# Shaping a minibinder against protein regulator of cytokinesis 1

The target was protein regulator of cytokinesis 1 from the eastern gray squirrel, Sciurus carolinensis, in a sequence that may represent a single domain. Its site was mostly helical, with aromatic and aliphatic side chains bordered by charged ones.

Target sequence: MKKVIEAIRVELARYWNQCFYSQEQRQVFAPYYAEDYTENLLQLHDAEIVWLRNYYEVHKELFEGVQKWEESWRLFLEFERKASDPSRFTNQGGNLLKEEKQ

Starting minibinder, 89 residues in three helices: DEDEEEEEEIEEIREKFLERFKGLEKEIDKAIEKLSIEDLEFLKELFKILEERMYKAAEDVKSGEVKKFLKMNEKIIENIEKKIKEKKQ

Predicted structure:
């Protein structure tokens, strides 16, 4: 049972990420921190995932818009991190530019 | 000189990112015009959470370009707040 609950906690965290949950919001779900690895605990986690899935669907277009903005930001930040790295000259700027132009 | 050519190519890529961000900003502004006050408050909170993540992720990057896009995120939050005020009047 413990390994199954550990796996569903990883899955729950993916849904929290998808819904932009802060640490404060995640902490509201007290079962995440329980160590009594029972089937009831598993069912509580599954119910939370089902709720999050529906919550995401209700606001899907808003979540998707923010996700596009965040992904573009993430790609841009990675590009700027590489562009400001002194070692980019040993790796030739062509590799950096090829990654972006694709 | 390869360094000069590389800097020109880097600026070209920065311009492509700026174009992408401006396109997304335009889509967001269109959505802002149509959203209820409740959905505007929800969207504002999402962008505030993202703003915090963006500042944390950018701590180790010393780039004026990074600050420029952080400012774009702040502007979106301000636009949402402005629209909420308009709808409450």
């Amino acid at each position: 049972m413990k390994k199954v609950i550990e796996a569903i906690r990883v899955e729950l965290a993916r849904y929290w990420n998808q819904c932009f949950y802060s640490q404060e919001q995640r902490q509201v779900f007290a079962p995440y921190y329980a160590e009594d690895y029972t089937e009831n605990l598993l069912q509580l986690h599954d119910a939370e995932i089902v709720w999050l899935r529906n919550y995401y669907e209700v606001h899907k277009e808003l979540f998707e818009g923010v996700q596009k903005w965040e992904e573009s930001w993430r790609l841009f930040l990675e590009f700027e991190r590489k562009a400001s790295d002194p070692s980019r000259f040993t790796n030739q700027g062509g590799n950096l530019l090829k990654e972006e132009k694709q | 000189d390869e360094d000069e050519e590389e800097e020109e190519e880097i600026e070209e890529i920065r311009e492509k990112f700026l174009e992408r961000f401006k396109g997304l900003e335009k889509e967001i502004d269109k959505a802002i015009e149509k959203l209820s006050i409740e959905d505007l408050e929800f969207l504002k909170e999402l962008f505030k959470i993202l703003e915090e993540r963006m500042y944390k992720a950018a701590e180790d990057v010393k780039s004026g370009e990074v600050k420029k896009f952080l400012k774009m995120n702040e502007k979106i939050i301000e636009n949402i707040e402005k629209k909420i005020k308009e709808k409450k009047q």

All structures and binding outcomes described here were computed, and none was measured. Each design made substitutions in the incumbent, the best binder so far, and they were carried forward only if the design displaced it.

## The charged and hydrophobic margins

The predicted effect of Glu7Arg on binding was neutral. Reversing this charge on the binder's first helix removed a salt bridge to target Arg88, suggesting that the pairing contributed little.

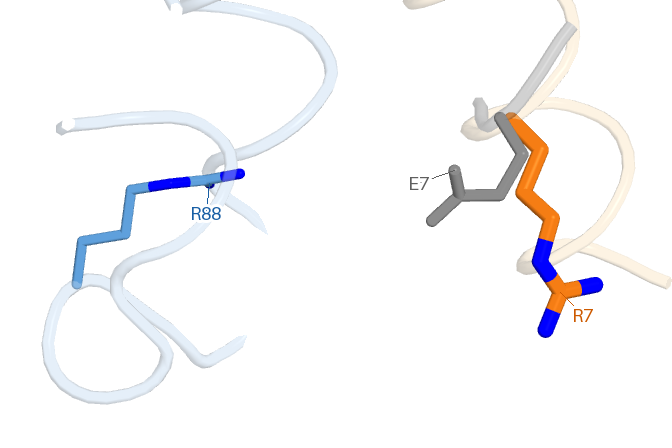
Glu7Arg beside target Arg88, with the old side chain gray, the new one orange and target residues blue. Dashes in these pictures mark polar contacts in a single prediction; the text follows the consensus of the predictions, so the two can differ.

In the Arg14Val/Lys16Gln/Asn73Leu design, modelled binding was far weaker than in the incumbent. Binder position 14 exchanged a salt bridge with target Glu80 for packing against target Phe76, and position 16 lost a glancing contact. On the third helix, Leu73 lay against target Trp69 but lacked asparagine's hydrogen bond. An unpartnered indole NH may have been costly, although no substitution was tested alone.

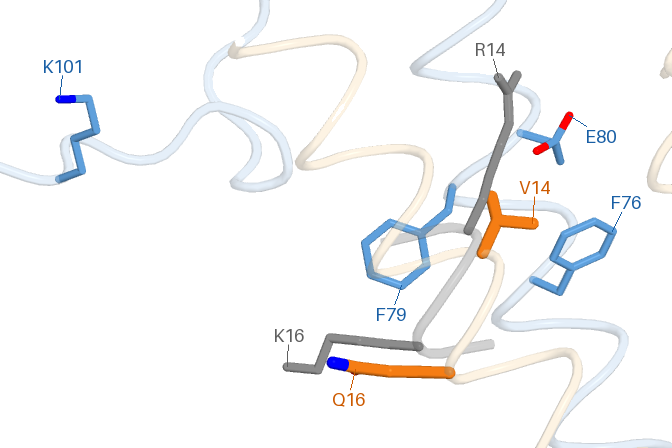
Arg14Val/Lys16Gln with target Phe76, Phe79, Glu80 and Lys101.

The call for Arg20Ser/Val61Asp was that predicted binding went down. Binder position 20 lost its hydrogen bond to target Ser72. In the binder's loop, position 61 stopped packing against target Leu77, Glu80 and Arg81, and neighboring Asp60 lost its salt bridge. A carboxylate plausibly suited that spot poorly, but either substitution could have been responsible.

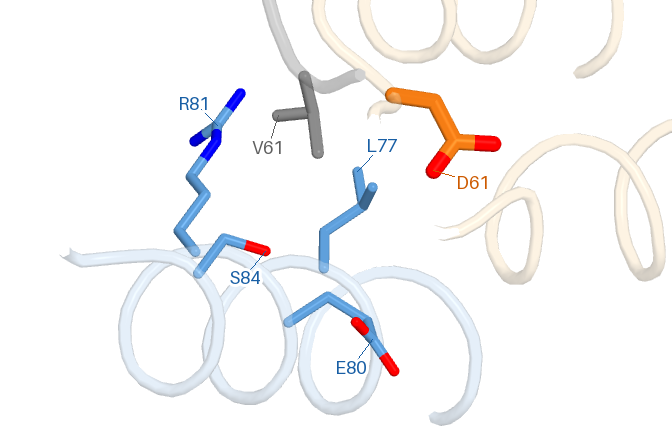
Val61Asp with target Leu77, Glu80, Arg81 and Ser84.

For computed binding, Glu9Val/Ile49Trp was inconsequential. Val9 gave up glutamate's contact with target Leu97, while Trp49, on the binder's second helix, found no steady partner. The added hydrophobic surface apparently went unused.

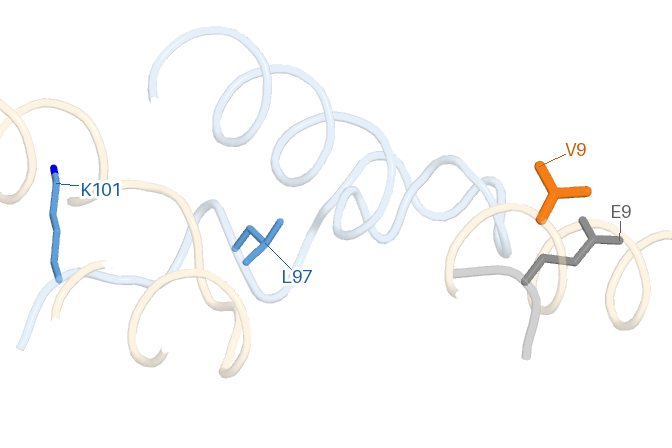
Glu9Val with target Leu97 and Lys101.

Per the model, Asp39Ser probably enhanced recognition of the target, and this design became the incumbent. On the second helix, aspartate had rested against target Leu62, which serine only grazed. No new contact explained the gain, though removing a charge beside a hydrophobic residue may have lowered the cost of shedding water.

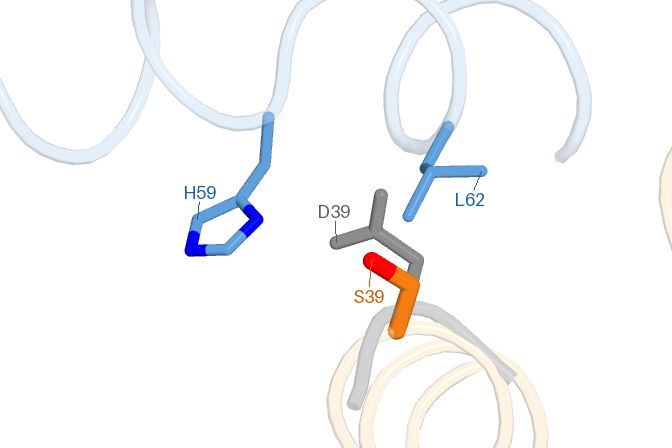
Asp39Ser with target His59 and Leu62.

## The aromatic face and its flanks

The effect of Val66Ala/Phe69Ile on predicted binding was neutral. On the third helix, Ala66 kept target Trp73 and traded target Glu80 for Phe76, while Ile69 touched the same rings as phenylalanine had. Smaller nonpolar side chains seemed sufficient here.

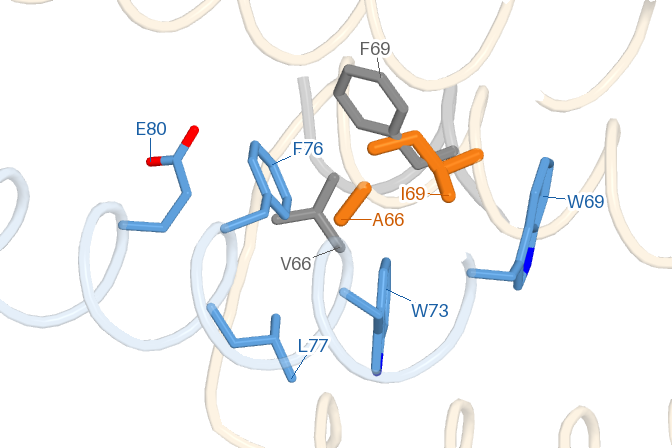
Val66Ala/Phe69Ile with target Trp73, Phe76 and Glu80.

With Glu6Arg/Ile10Met, binding was expected to be about as strong as in the incumbent. Binder position 6 lost a salt bridge to target Lys98, and methionine took over isoleucine's packing against target Phe79 and Ala83. Another salt bridge near the binder's N-terminus looked dispensable.

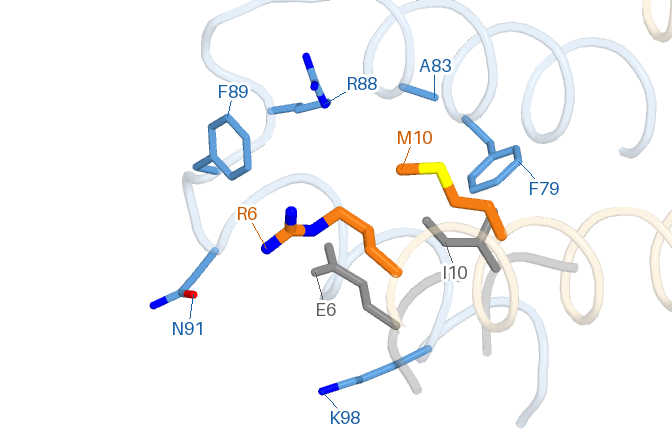
Glu6Arg/Ile10Met with target Phe79, Ala83, Arg88 and Lys98.

For Leu46Ile/Ile49Arg, predicted binding was up, making this the incumbent. On the second helix, Ile46 kept target Phe20 but let go of target Phe63 and Val66. Arg49, replacing a side chain that had scarcely reached the target, hydrogen-bonded to the backbone of target Phe20 and lay against target Ser22. Arginine's length and donor groups plausibly suited this loop, though neither substitution was isolated.

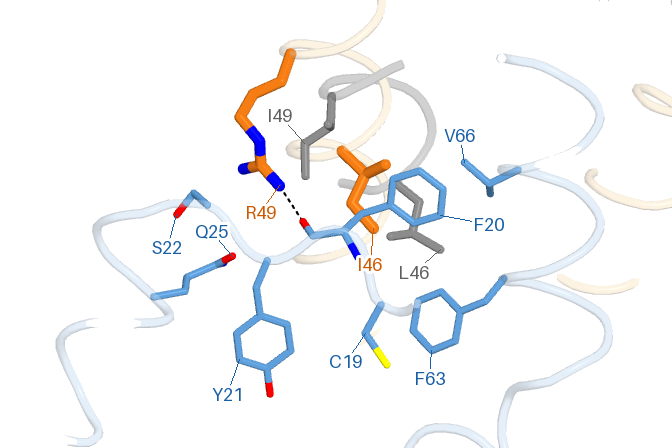
Leu46Ile/Ile49Arg with target Phe20, Ser22, Phe63 and Val66.

Ser63Arg was inconsequential for modelled binding. This binder loop position lost its hydrogen bond to target Glu80, and arginine merely brushed that residue. Placing opposite charges nearby did not guarantee a salt bridge.

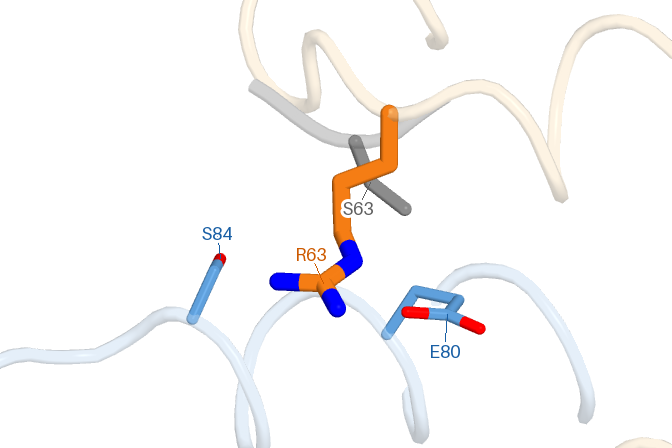
Ser63Arg with target Glu80 and Ser84.

According to the model, Glu9Met probably left recognition intact. Methionine leaned on target Leu97 as glutamate had, so a more hydrophobic side chain seemed to add little at this edge.

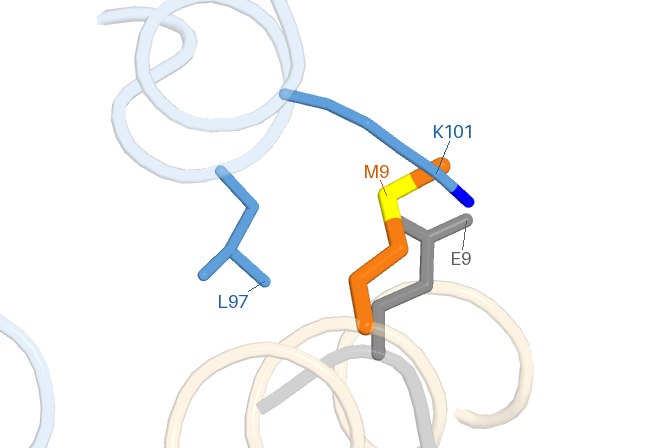
Glu9Met with target Leu97 and Lys101.

## Around target Phe63 and the tryptophans

The predicted effect of Lys34Leu/Phe42Val/Phe69Leu was strongly negative. Binder Phe42 had packed against target Tyr21, Gln25 and Phe63, whereas valine only skimmed target Tyr55. Position 34 had no steady contact before or after, and Leu69 retained target Trp73 and Phe76. Valine's short reach was therefore the likeliest cause, though unproven.

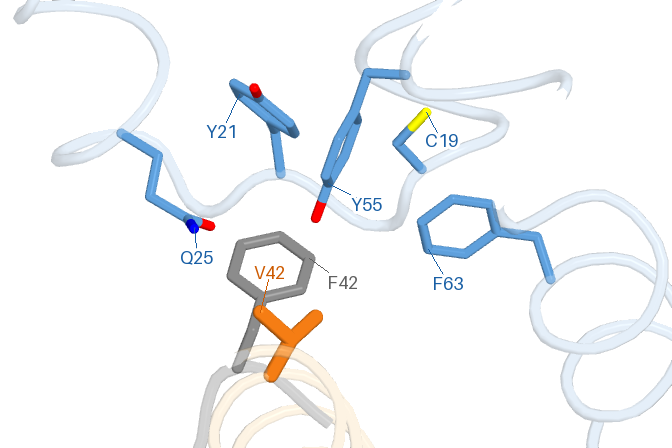
Phe42Val with target Tyr21, Gln25, Tyr55 and Phe63.

In the Phe42Leu/Glu65Ala/Asn73His design, computed binding was stronger than in the incumbent, which it replaced. Leu42 settled against target His59, Leu62 and Phe63, and binder Ile46 picked up target Phe63 and Val66. Position 65 shed a negative charge beside target Glu80 and met target Phe76 instead. His73 preserved the hydrogen bond to target Trp69 while adding ring packing. Better fit, less repulsion and fuller coverage of the indole could each have contributed.

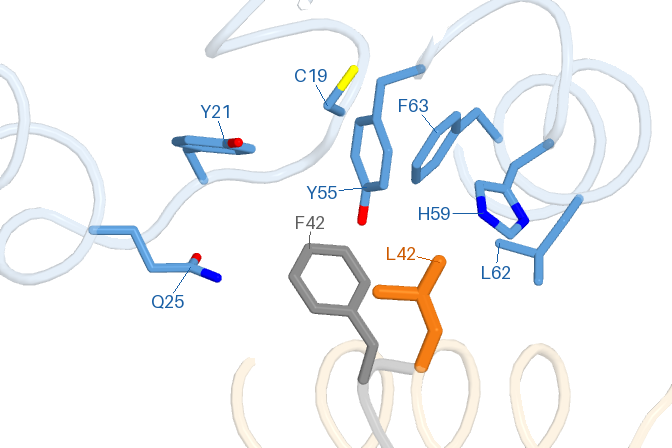
Phe42Leu with target Tyr21, His59, Leu62 and Phe63.

## Along the target helix from Glu80 to Trp69

For predicted binding, Glu6Asp/Arg14Asn/Ser63Ala made little difference. The shorter side chains gave up salt bridges to target Arg88 and Glu80, along with serine's hydrogen bond to the latter. Such polar pairs may earn little when they compete with water.

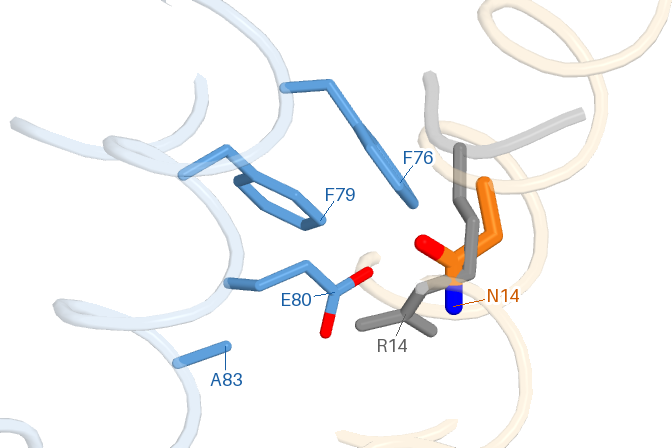
Arg14Asn with target Phe76, Phe79 and Glu80.

Per the model, Phe69Ile/Lys71Gln probably preserved recognition. Ile69 kept target Trp73 and exchanged target Trp69 for Phe76, apparently an even trade between aromatic partners. Binder position 71 had no lasting contact in either form.

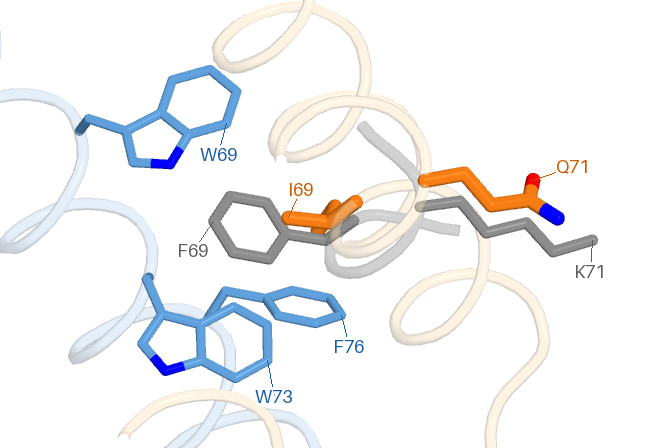
Phe69Ile/Lys71Gln with target Trp69, Trp73 and Phe76.

The computed effect of Arg14Glu was neutral. Packing against target Glu80 persisted, but the salt bridge gave way to neighboring like charges. This tolerance suggested that losing the bridge did not by itself explain the earlier drop with Arg14Val/Lys16Gln/Asn73Leu.

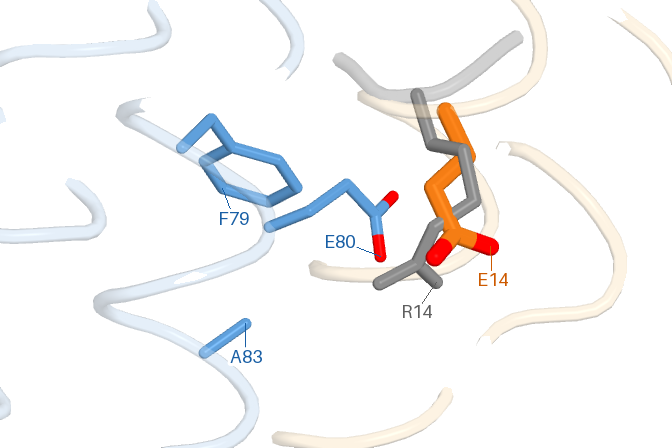
Arg14Glu with target Phe79, Glu80 and Ala83.

In the Asp3Ser/Arg14Glu/Phe17Tyr design, predicted binding roughly matched the incumbent's. Tyr17 kept phenylalanine's packing against target Leu75, Phe76 and Phe79 and added a hydrogen bond to target Glu100, without evident net benefit. Binder position 3 stayed off the interface, and Glu14 again faced target Glu80.

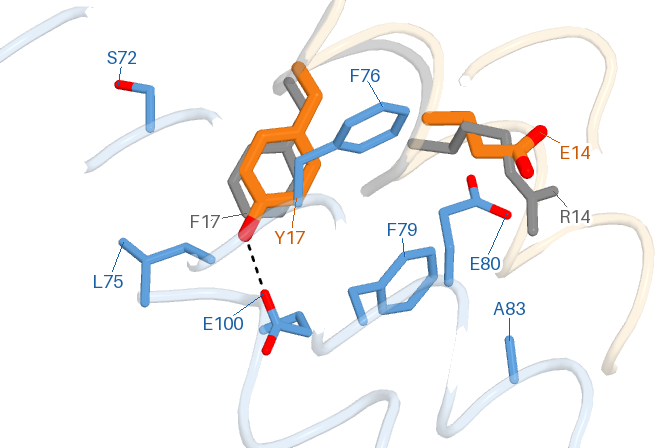
Arg14Glu/Phe17Tyr with target Leu75, Phe76, Phe79, Glu80 and Glu100.

The call for Glu2Lys/Arg14Glu/Phe47Met was that modelled binding stayed flat. Lys2 only grazed target Lys98, and Glu14 remained beside target Glu80. On the second helix, Met47 held on to target Trp69 and also reached target Val66, so a flexible nonpolar chain seemed able to replace the ring.

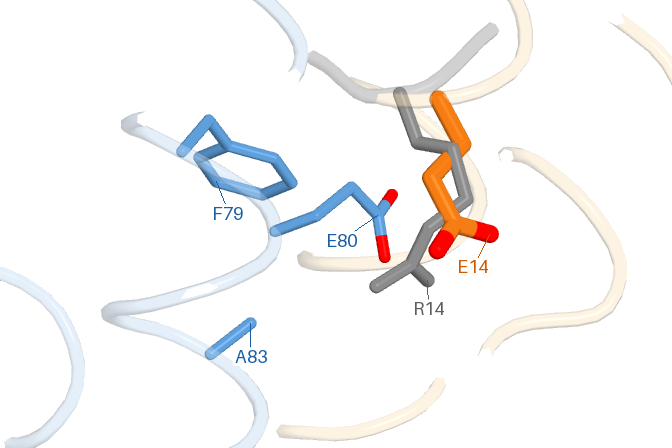
Arg14Glu near target Phe79, Glu80 and Ala83.

Phe47Met alone was inconsequential for predicted binding. Here the contact shifted from target Trp69 to target Val66, suggesting that either hydrophobic partner would serve.

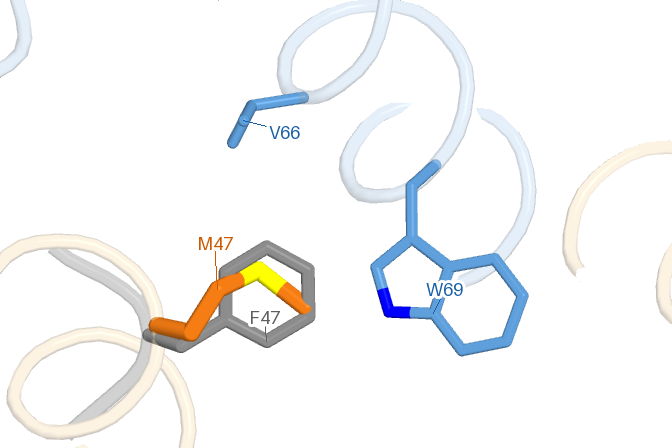
Phe47Met with target Val66 and Trp69.

By the model's account, Leu35Met/Ala65Lys/Ile76Leu probably left recognition unchanged. Met35 made fuller contact with target Leu62, while Lys65 and Leu76 retained target Phe76 and Trp69, respectively. Binder Phe21 lost its packing against target Trp69 and Trp73, so gains and losses may have cancelled.

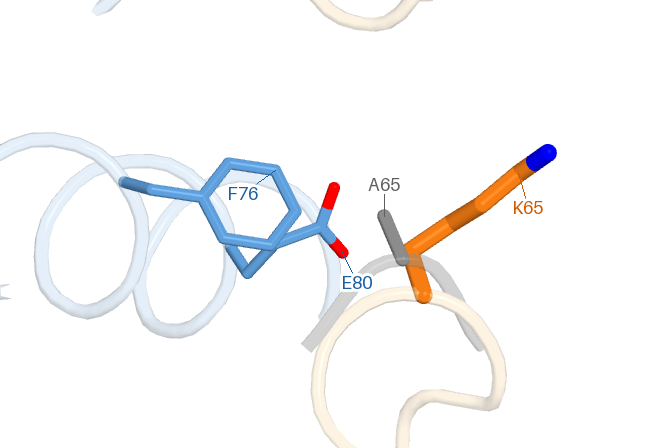
Ala65Lys with target Phe76 and Glu80.

## The whole interface

The best design overall carried Asp39Ser/Phe42Leu/Leu46Ile/Ile49Arg/Glu65Ala/Asn73His. It was predicted to bind far better than the starting minibinder, and its interface was modelled with confidence.

Final sequence: DEDEEEEEEIEEIREKFLERFKGLEKEIDKAIEKLSIESLELLKEIFKRLEERMYKAAEDVKSGAVKKFLKMHEKIIENIEKKIKEKKQ

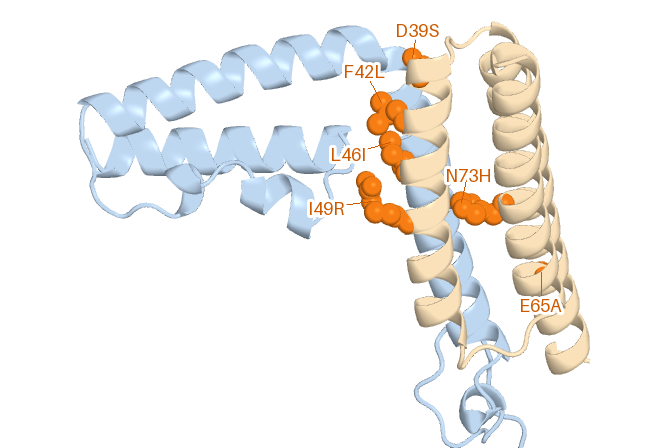
The final complex, with the target pale blue, the binder pale orange and side chains that differ from the start as orange spheres.

The predictions favored broad nonpolar coverage of target Trp69, Trp73, Phe76 and Phe79, supplied by binder residues including Ile10, Phe17, Phe21, Met54, Val66 and Phe69. Conservative replacements were tolerated at positions 10, 17, 47 and 66, as was isoleucine at 69. Around this core, the favored binder had a small neutral residue at 39, leucine and isoleucine at 42 and 46, a long hydrogen-bond donor at 49, no acid at 65, and a side chain at 73 that both packed and hydrogen-bonded. Of these, only the gain at 39 was isolated.

The disfavored designs combined substitutions, so the warnings were tentative: avoid shortening binder position 42 to valine, putting an acid at 61, or removing the hydrogen bonds at 20 and 73. Charge changes at 6, 7, 9 and 63, and even charge reversal at 14, made little predicted difference.